Side-chain recognition between a minibinder and a Chitinophaga DUF1569 protein

The target was a DUF1569 domain-containing protein from an unclassified Chitinophaga. Its binding site centered on a helical stretch where hydrophobic side chains lay among basic ones.

Target sequence: MKTTRDAAARAELFDRIQGLDVNAVAQWGKMDVRQMVQHCIMWEELSLGRIKTKRSFIGRIFGRVALKRMLNDAIPIGRNMPTSPEVKIVSAPAGDFSIKKQQWIGLIEEDARTRDGGIIHPFFGKMTRDEMCQLSYRHADHHLRQFNA

Starting binder, 63 residues: SEIEEFSRKELVAILKIWFKLFPEVLPGFSSAEEFDKMTNKEMVKLIEDSDEEVFEKLLKAAN

Here is the predicted structure of the unmutated complex.
Amino acid sequence: MKTTRDAAARAELFDRIQGLDVNAVAQWGKMDVRQMVQHCIMWEELSLGRIKTKRSFIGRIFGRVALKRMLNDAIPIGRNMPTSPEVKIVSAPAGDFSIKKQQWIGLIEEDARTRDGGIIHPFFGKMTRDEMCQLSYRHADHHLRQFNA
Amino acid sequence: SEIEEFSRKELVAILKIWFKLFPEVLPGFSSAEEFDKMTNKEMVKLIEDSDEEVFEKLLKAAN
């Protein structure tokens, strides 16, 4: 199971992020590449506890079971899971694309170094830092594949 | 668990919905009205014991 705690896993993600073209086209879904990068920035900020969120009712029932499934290496990444629970897509993200990519990379590095307690994810519920870092890899990988990266 | 944080009304509603959809997951019960007679602690345990099987059935039913 890959995790952003692992330097090799981070290096792989960072090469893929740096290689993203501002004109890259989504393989599925409705986000453009700028919206995807902004979404991933917000996702990492949520992982770091910097965004206030509201618990999903369905997440309160199934969040632990769904998390267990998301962290299972035997399940294909992202193909059969619904996208998205919580982080809003910004319709016109501002800022330079290269700077935004570096911001995303920096947040992944920060999340990987964080030793503070876990968070309460809006869908999955209570998560340890190790679980967050495993989910961080899977989430980033899913969206990079979305843009053929 | 977060299931312990649900109100009694919510616990009963969850079990009645599960019984209607997947009665085989709750084999000790003959009717939905039986859940109205359970304690909150009993309902929490039943939901926690059943939630993975219900989740898997919902995933299989989804397109």

The target's helices supplied Phe57, Gly59, Arg60, Ile61, Phe62, Val65, Ala66, Lys68 and Arg69 to the site, and its loops added Arg55, Asn80 and Gly125. All structures and binding effects were computed rather than measured. Each variant was made from, and compared with, the best binder so far, called the template.

The first variant combined E2W and F6H in the binder's N-terminal loop, where Glu2 formed a salt bridge with target Arg55 and Phe6 lay against target Phe57, Arg60 and Ile61. Introduced together, they severely compromised the predicted affinity. No reliable pose emerged. Removing the charge pair, making position 6 more polar, or both could have been responsible.

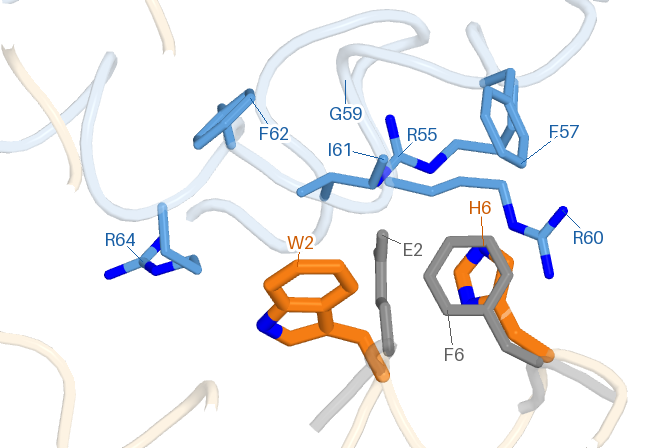
E2W and F6H laid onto the template's pose near target Arg55, Phe57, Arg60 and Ile61, with old side chains gray, new ones orange and target residues blue. In every panel, a dashed line is a polar contact in that particular model; a bond that most other predictions lack is treated as absent in the text.

V54I and L59I altered the binder's third helix, where Val54 touched target Phe62 and Leu59 touched target Arg69. With these mutations, the binder was predicted to rank far below the template. It could not be placed with confidence. Both positions stayed hydrophobic, which suggested that shape mattered at one or both.

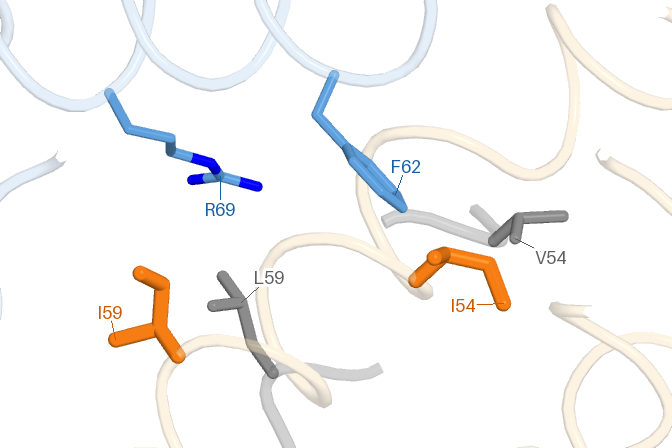
V54I and L59I near target Phe62 and Arg69.

W18F replaced a first-helix tryptophan resting on target Ile61 and Phe62, while E56V removed a third-helix salt bridge to target Arg69. In the computational screen, the pair was predicted to strengthen binding, and this variant became the template. Phe18 kept both hydrophobic partners, whereas Val56 only grazed Arg69. Binder Glu52 now paired with that arginine, Leu59 drew away from it, and Ile3 reached target Ile61. The smaller ring may have fitted better while Glu52 made up for the lost bridge, but neither mutation was tested alone.

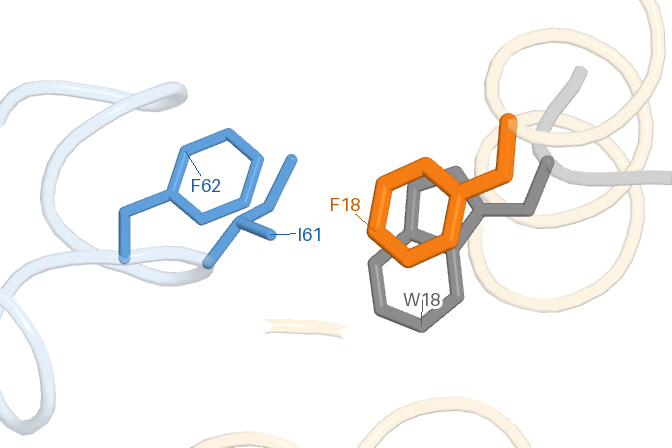
W18F beside target Ile61 and Phe62.

E34Q neutralized a second-helix glutamate that had no steady contact with the target. In its presence, modelled binding appeared unaffected, and the template was kept. Gln34 likewise stayed clear of the target, which probably explained the indifference.

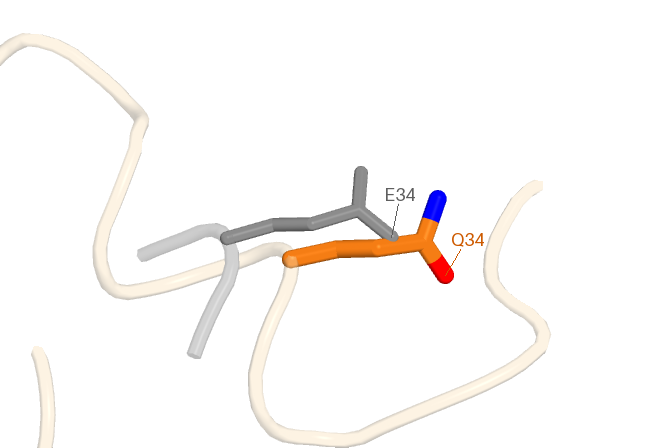
E34Q, with no target residue close enough to be drawn.

E2D shortened the acid paired with target Arg55, and F55L removed a third-helix ring that touched target Phe62, Val65, Ala66 and Arg69. The computed verdict was a large loss of binding. Asp2 kept its salt bridge, but Leu55 exchanged Ala66 for target Ile75, and the pose shifted. Binder Phe6, Asp51 and Glu52 each lost a hydrophobic partner, while Phe18 and Ile47 gained some. The missing ring was the likelier cause, though this pair could not establish it.

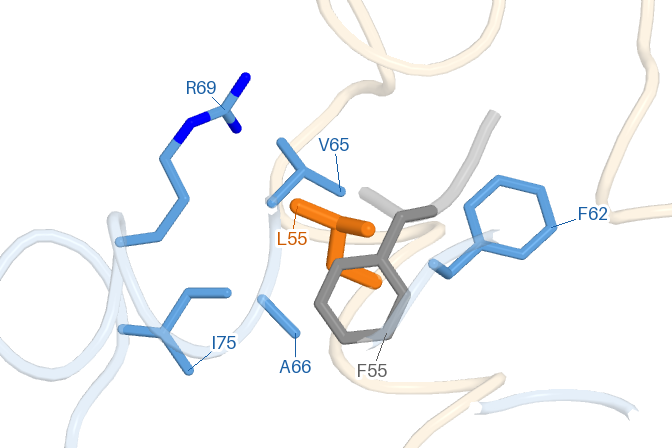
F55L among target Phe62, Val65, Ala66, Arg69 and Ile75.

F18I and L58Y changed two binder residues that met target Phe62, with Phe18 also touching target Ile61. Together they gave a lower predicted affinity. Neither new side chain held a steady contact, and binder Ile3 and Asp51 lost their hold on Ile61 and Phe62, respectively. Isoleucine may have lacked the reach, or tyrosine may have been too bulky and polar for the patch.

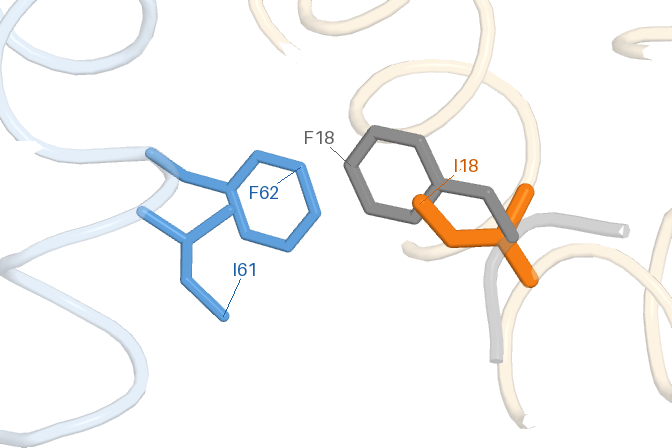
F18I near target Ile61 and Phe62.

E5D shortened a loop residue that brushed target Arg60, and D51L replaced a third-helix aspartate that now lay against target Phe62. With both, the binder was expected to rank alongside the template, which was retained. Asp5 remained marginal. Leu51 touched target Ile61, Phe62 and Val65, but binder Phe18 lost Ile61, so hydrophobic contact seemed to have been redistributed with little net benefit.

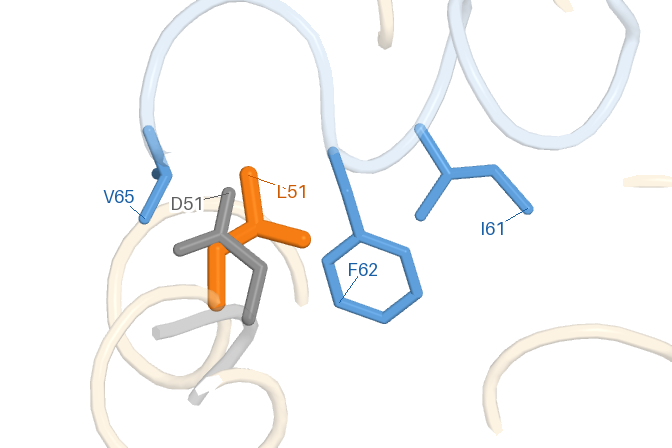
D51L beside target Ile61, Phe62 and Val65.

F55I alone replaced the binder ring spanning target Phe62, Val65, Ala66 and Arg69. The calculations predicted much weaker binding. No dependable pose was found. Taken with the Leu55 variant, this suggested that a smaller aliphatic side chain could not cover the surface as the broad, flat ring did.

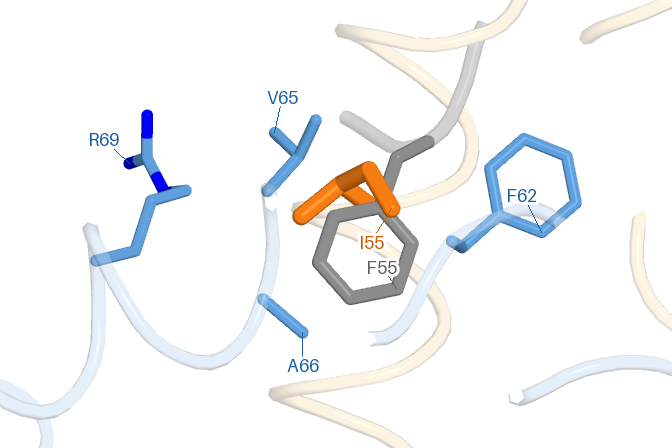
F55I near target Phe62, Val65, Ala66 and Arg69.

L59A truncated a third-helix leucine that made only glancing contact with target Arg69. In its presence, predicted binding appeared greatly diminished. The pose became uncertain, an effect that so slight a contact did not explain. Leu59, also replaced in the earlier isoleucine pair, may have supported the binder's own packing.

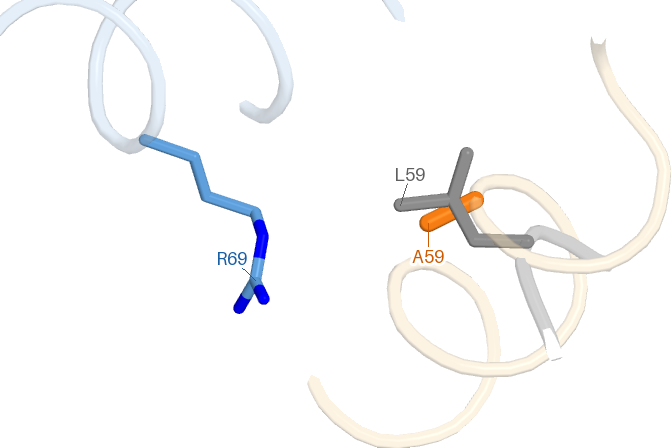
L59A laid onto the template's pose near target Arg69.

F6M substituted a flexible chain for the loop ring nestled against target Phe57, Arg60 and Ile61. The prediction was a large loss of binding. No convincing arrangement of the complex remained. Methionine preserved hydrophobicity, so the rigid aromatic face probably mattered.

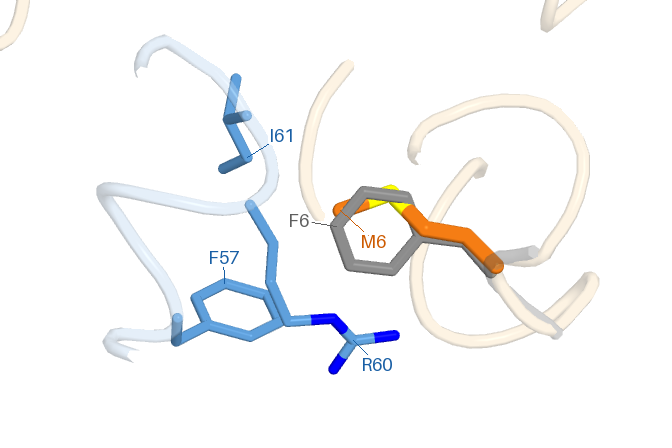
F6M laid onto the template's pose near target Phe57, Arg60 and Ile61.

D51R reversed the charge of the binder aspartate adjoining target Phe62. Introduced into the binder, it improved the predicted affinity, and the variant became the template, carrying W18F and E56V with it. Arg51 lay along target Phe62 and Val65 and formed a hydrogen bond to the backbone of target Ile61. Although the site was basic, arginine plausibly suited this spot because its long stem offered nonpolar contact and its tip a hydrogen-bond donor, which leucine lacked.

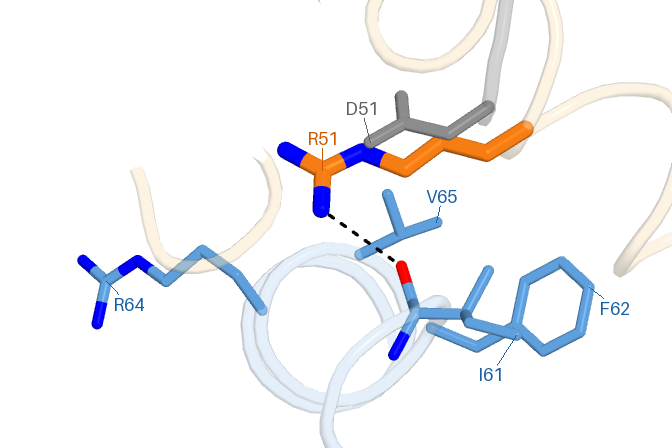
D51R beside target Ile61, Phe62, Arg64 and Val65.

I14Y enlarged a first-helix residue touching target Ile61, while E52L replaced the glutamate that rested on target Val65 and bridged target Lys68 and Arg69. With these mutations, the binder was predicted to fall far below the template. Its placement was unreliable. Crowding at position 14 and the loss of both salt bridges were each plausible causes.

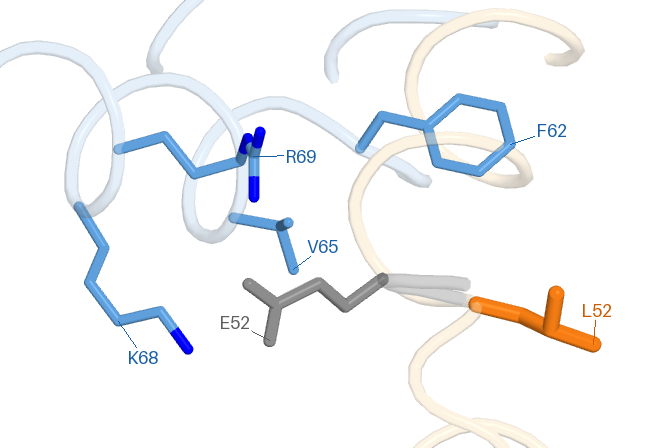
E52L laid onto the template's pose near target Phe62, Val65, Lys68 and Arg69.

E52D shortened that same glutamate, and N63Y replaced the binder's terminal asparagine, which skimmed target Asn80. The screen predicted weakened binding. Asp52 kept the bridge to Arg69 but lost Lys68 and Val65, and Tyr63 found no steady partner. Glutamate's extra methylene was probably needed to reach all three, although a contribution from N63Y could not be excluded.

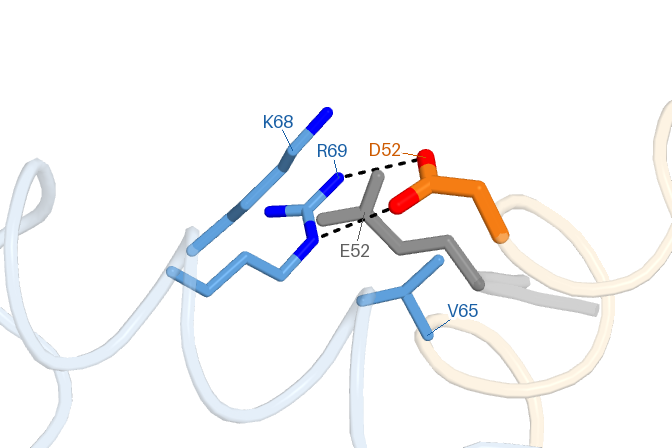
E52D near target Val65, Lys68 and Arg69.

I14D put a charge in place of the binder isoleucine that met target Ile61. In its presence, modelled binding appeared sharply reduced. The binder adopted a different pose, with Asp14 touching target Ser56 and Ile58 and forming hydrogen bonds to Ser56 and the Phe57 backbone. Burying a carboxylate against Ile61 was presumably too costly, and the new bonds did not appear to compensate.

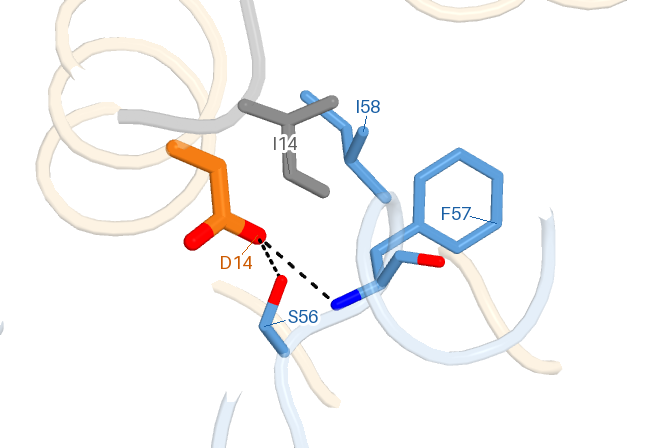
I14D, with the template laid onto the new pose, near target Ser56, Phe57 and Ile58.

F6W enlarged the binder ring in contact with target Phe57, Arg60 and Ile61. The computed outcome was a loss of binding. Trp6 kept Arg60 and Ile61 but left Phe57, while binder Ile3 lost Ile61 and Glu52 lost its bridge to target Lys68. Unlike methionine, tryptophan preserved a pose, suggesting that aromatic character helped but that phenylalanine was the better size.

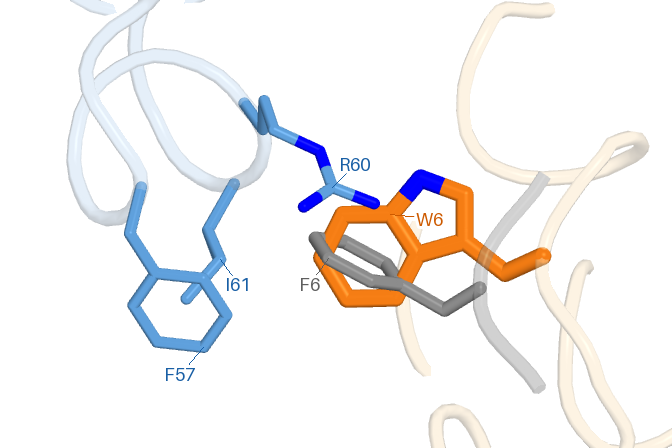
F6W beside target Phe57, Arg60 and Ile61.

R51Y replaced the binder arginine that bonded to the target's Ile61 backbone and lay along Phe62 and Val65. This mutation gave a greatly reduced predicted affinity. Tyr51 retained only Phe62, and a new salt bridge from binder Glu10 to target Arg60 did not make up the difference. The rigid ring apparently could not reproduce arginine's combination of packing and backbone bonding.

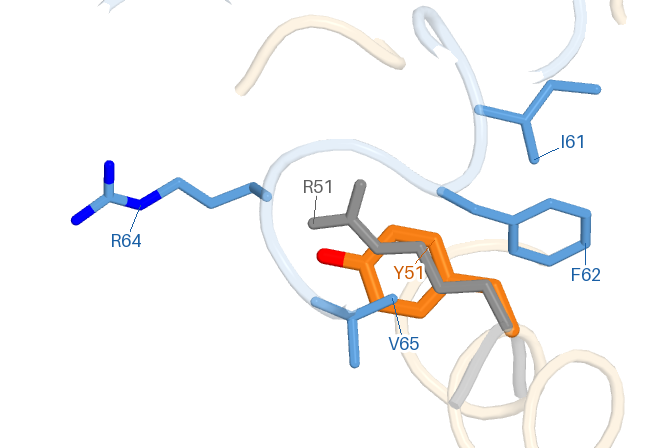
R51Y near target Ile61, Phe62, Arg64 and Val65.

The best design overall carried W18F, D51R and E56V. It was predicted to bind far better than the starting binder, with a confidently modelled interface.

Final binder: SEIEEFSRKELVAILKIFFKLFPEVLPGFSSAEEFDKMTNKEMVKLIEDSREEVFVKLLKAAN

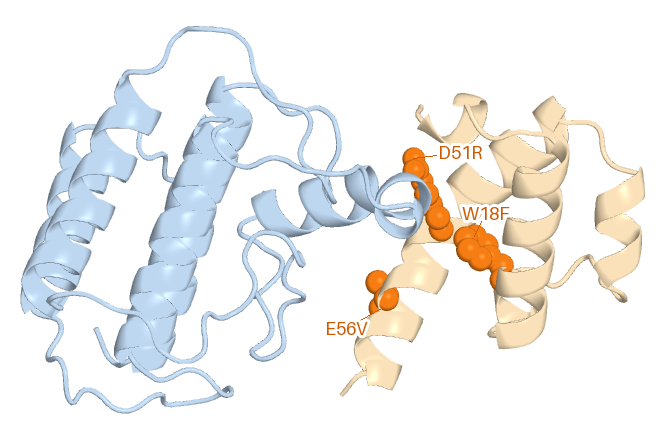
The final complex, with the target pale blue, the binder pale orange and the side chains that differ from the start as orange spheres.

The predictions favored close hydrophobic coverage of the target's Ile61, Phe62 and Val65. Binder Ile3, Phe6, Ile14 and Phe18 gathered around Ile61, while Phe18, Val54, Phe55 and Leu58 surrounded Phe62. Phenylalanine was preferred at positions 6 and 55, a nonpolar side chain at 14, and leucine at 59 despite its scant contact. Among polar binder residues, the models favored arginine at 51 to reach the target backbone and a full-length glutamate at 52 for target Lys68 and Arg69, with Glu2 remaining paired to target Arg55. They argued against exchanging the rings at 6 and 55 for aliphatic chains, placing a charge at 14, truncating 59, or introducing tryptophan at 6 or tyrosine at 51.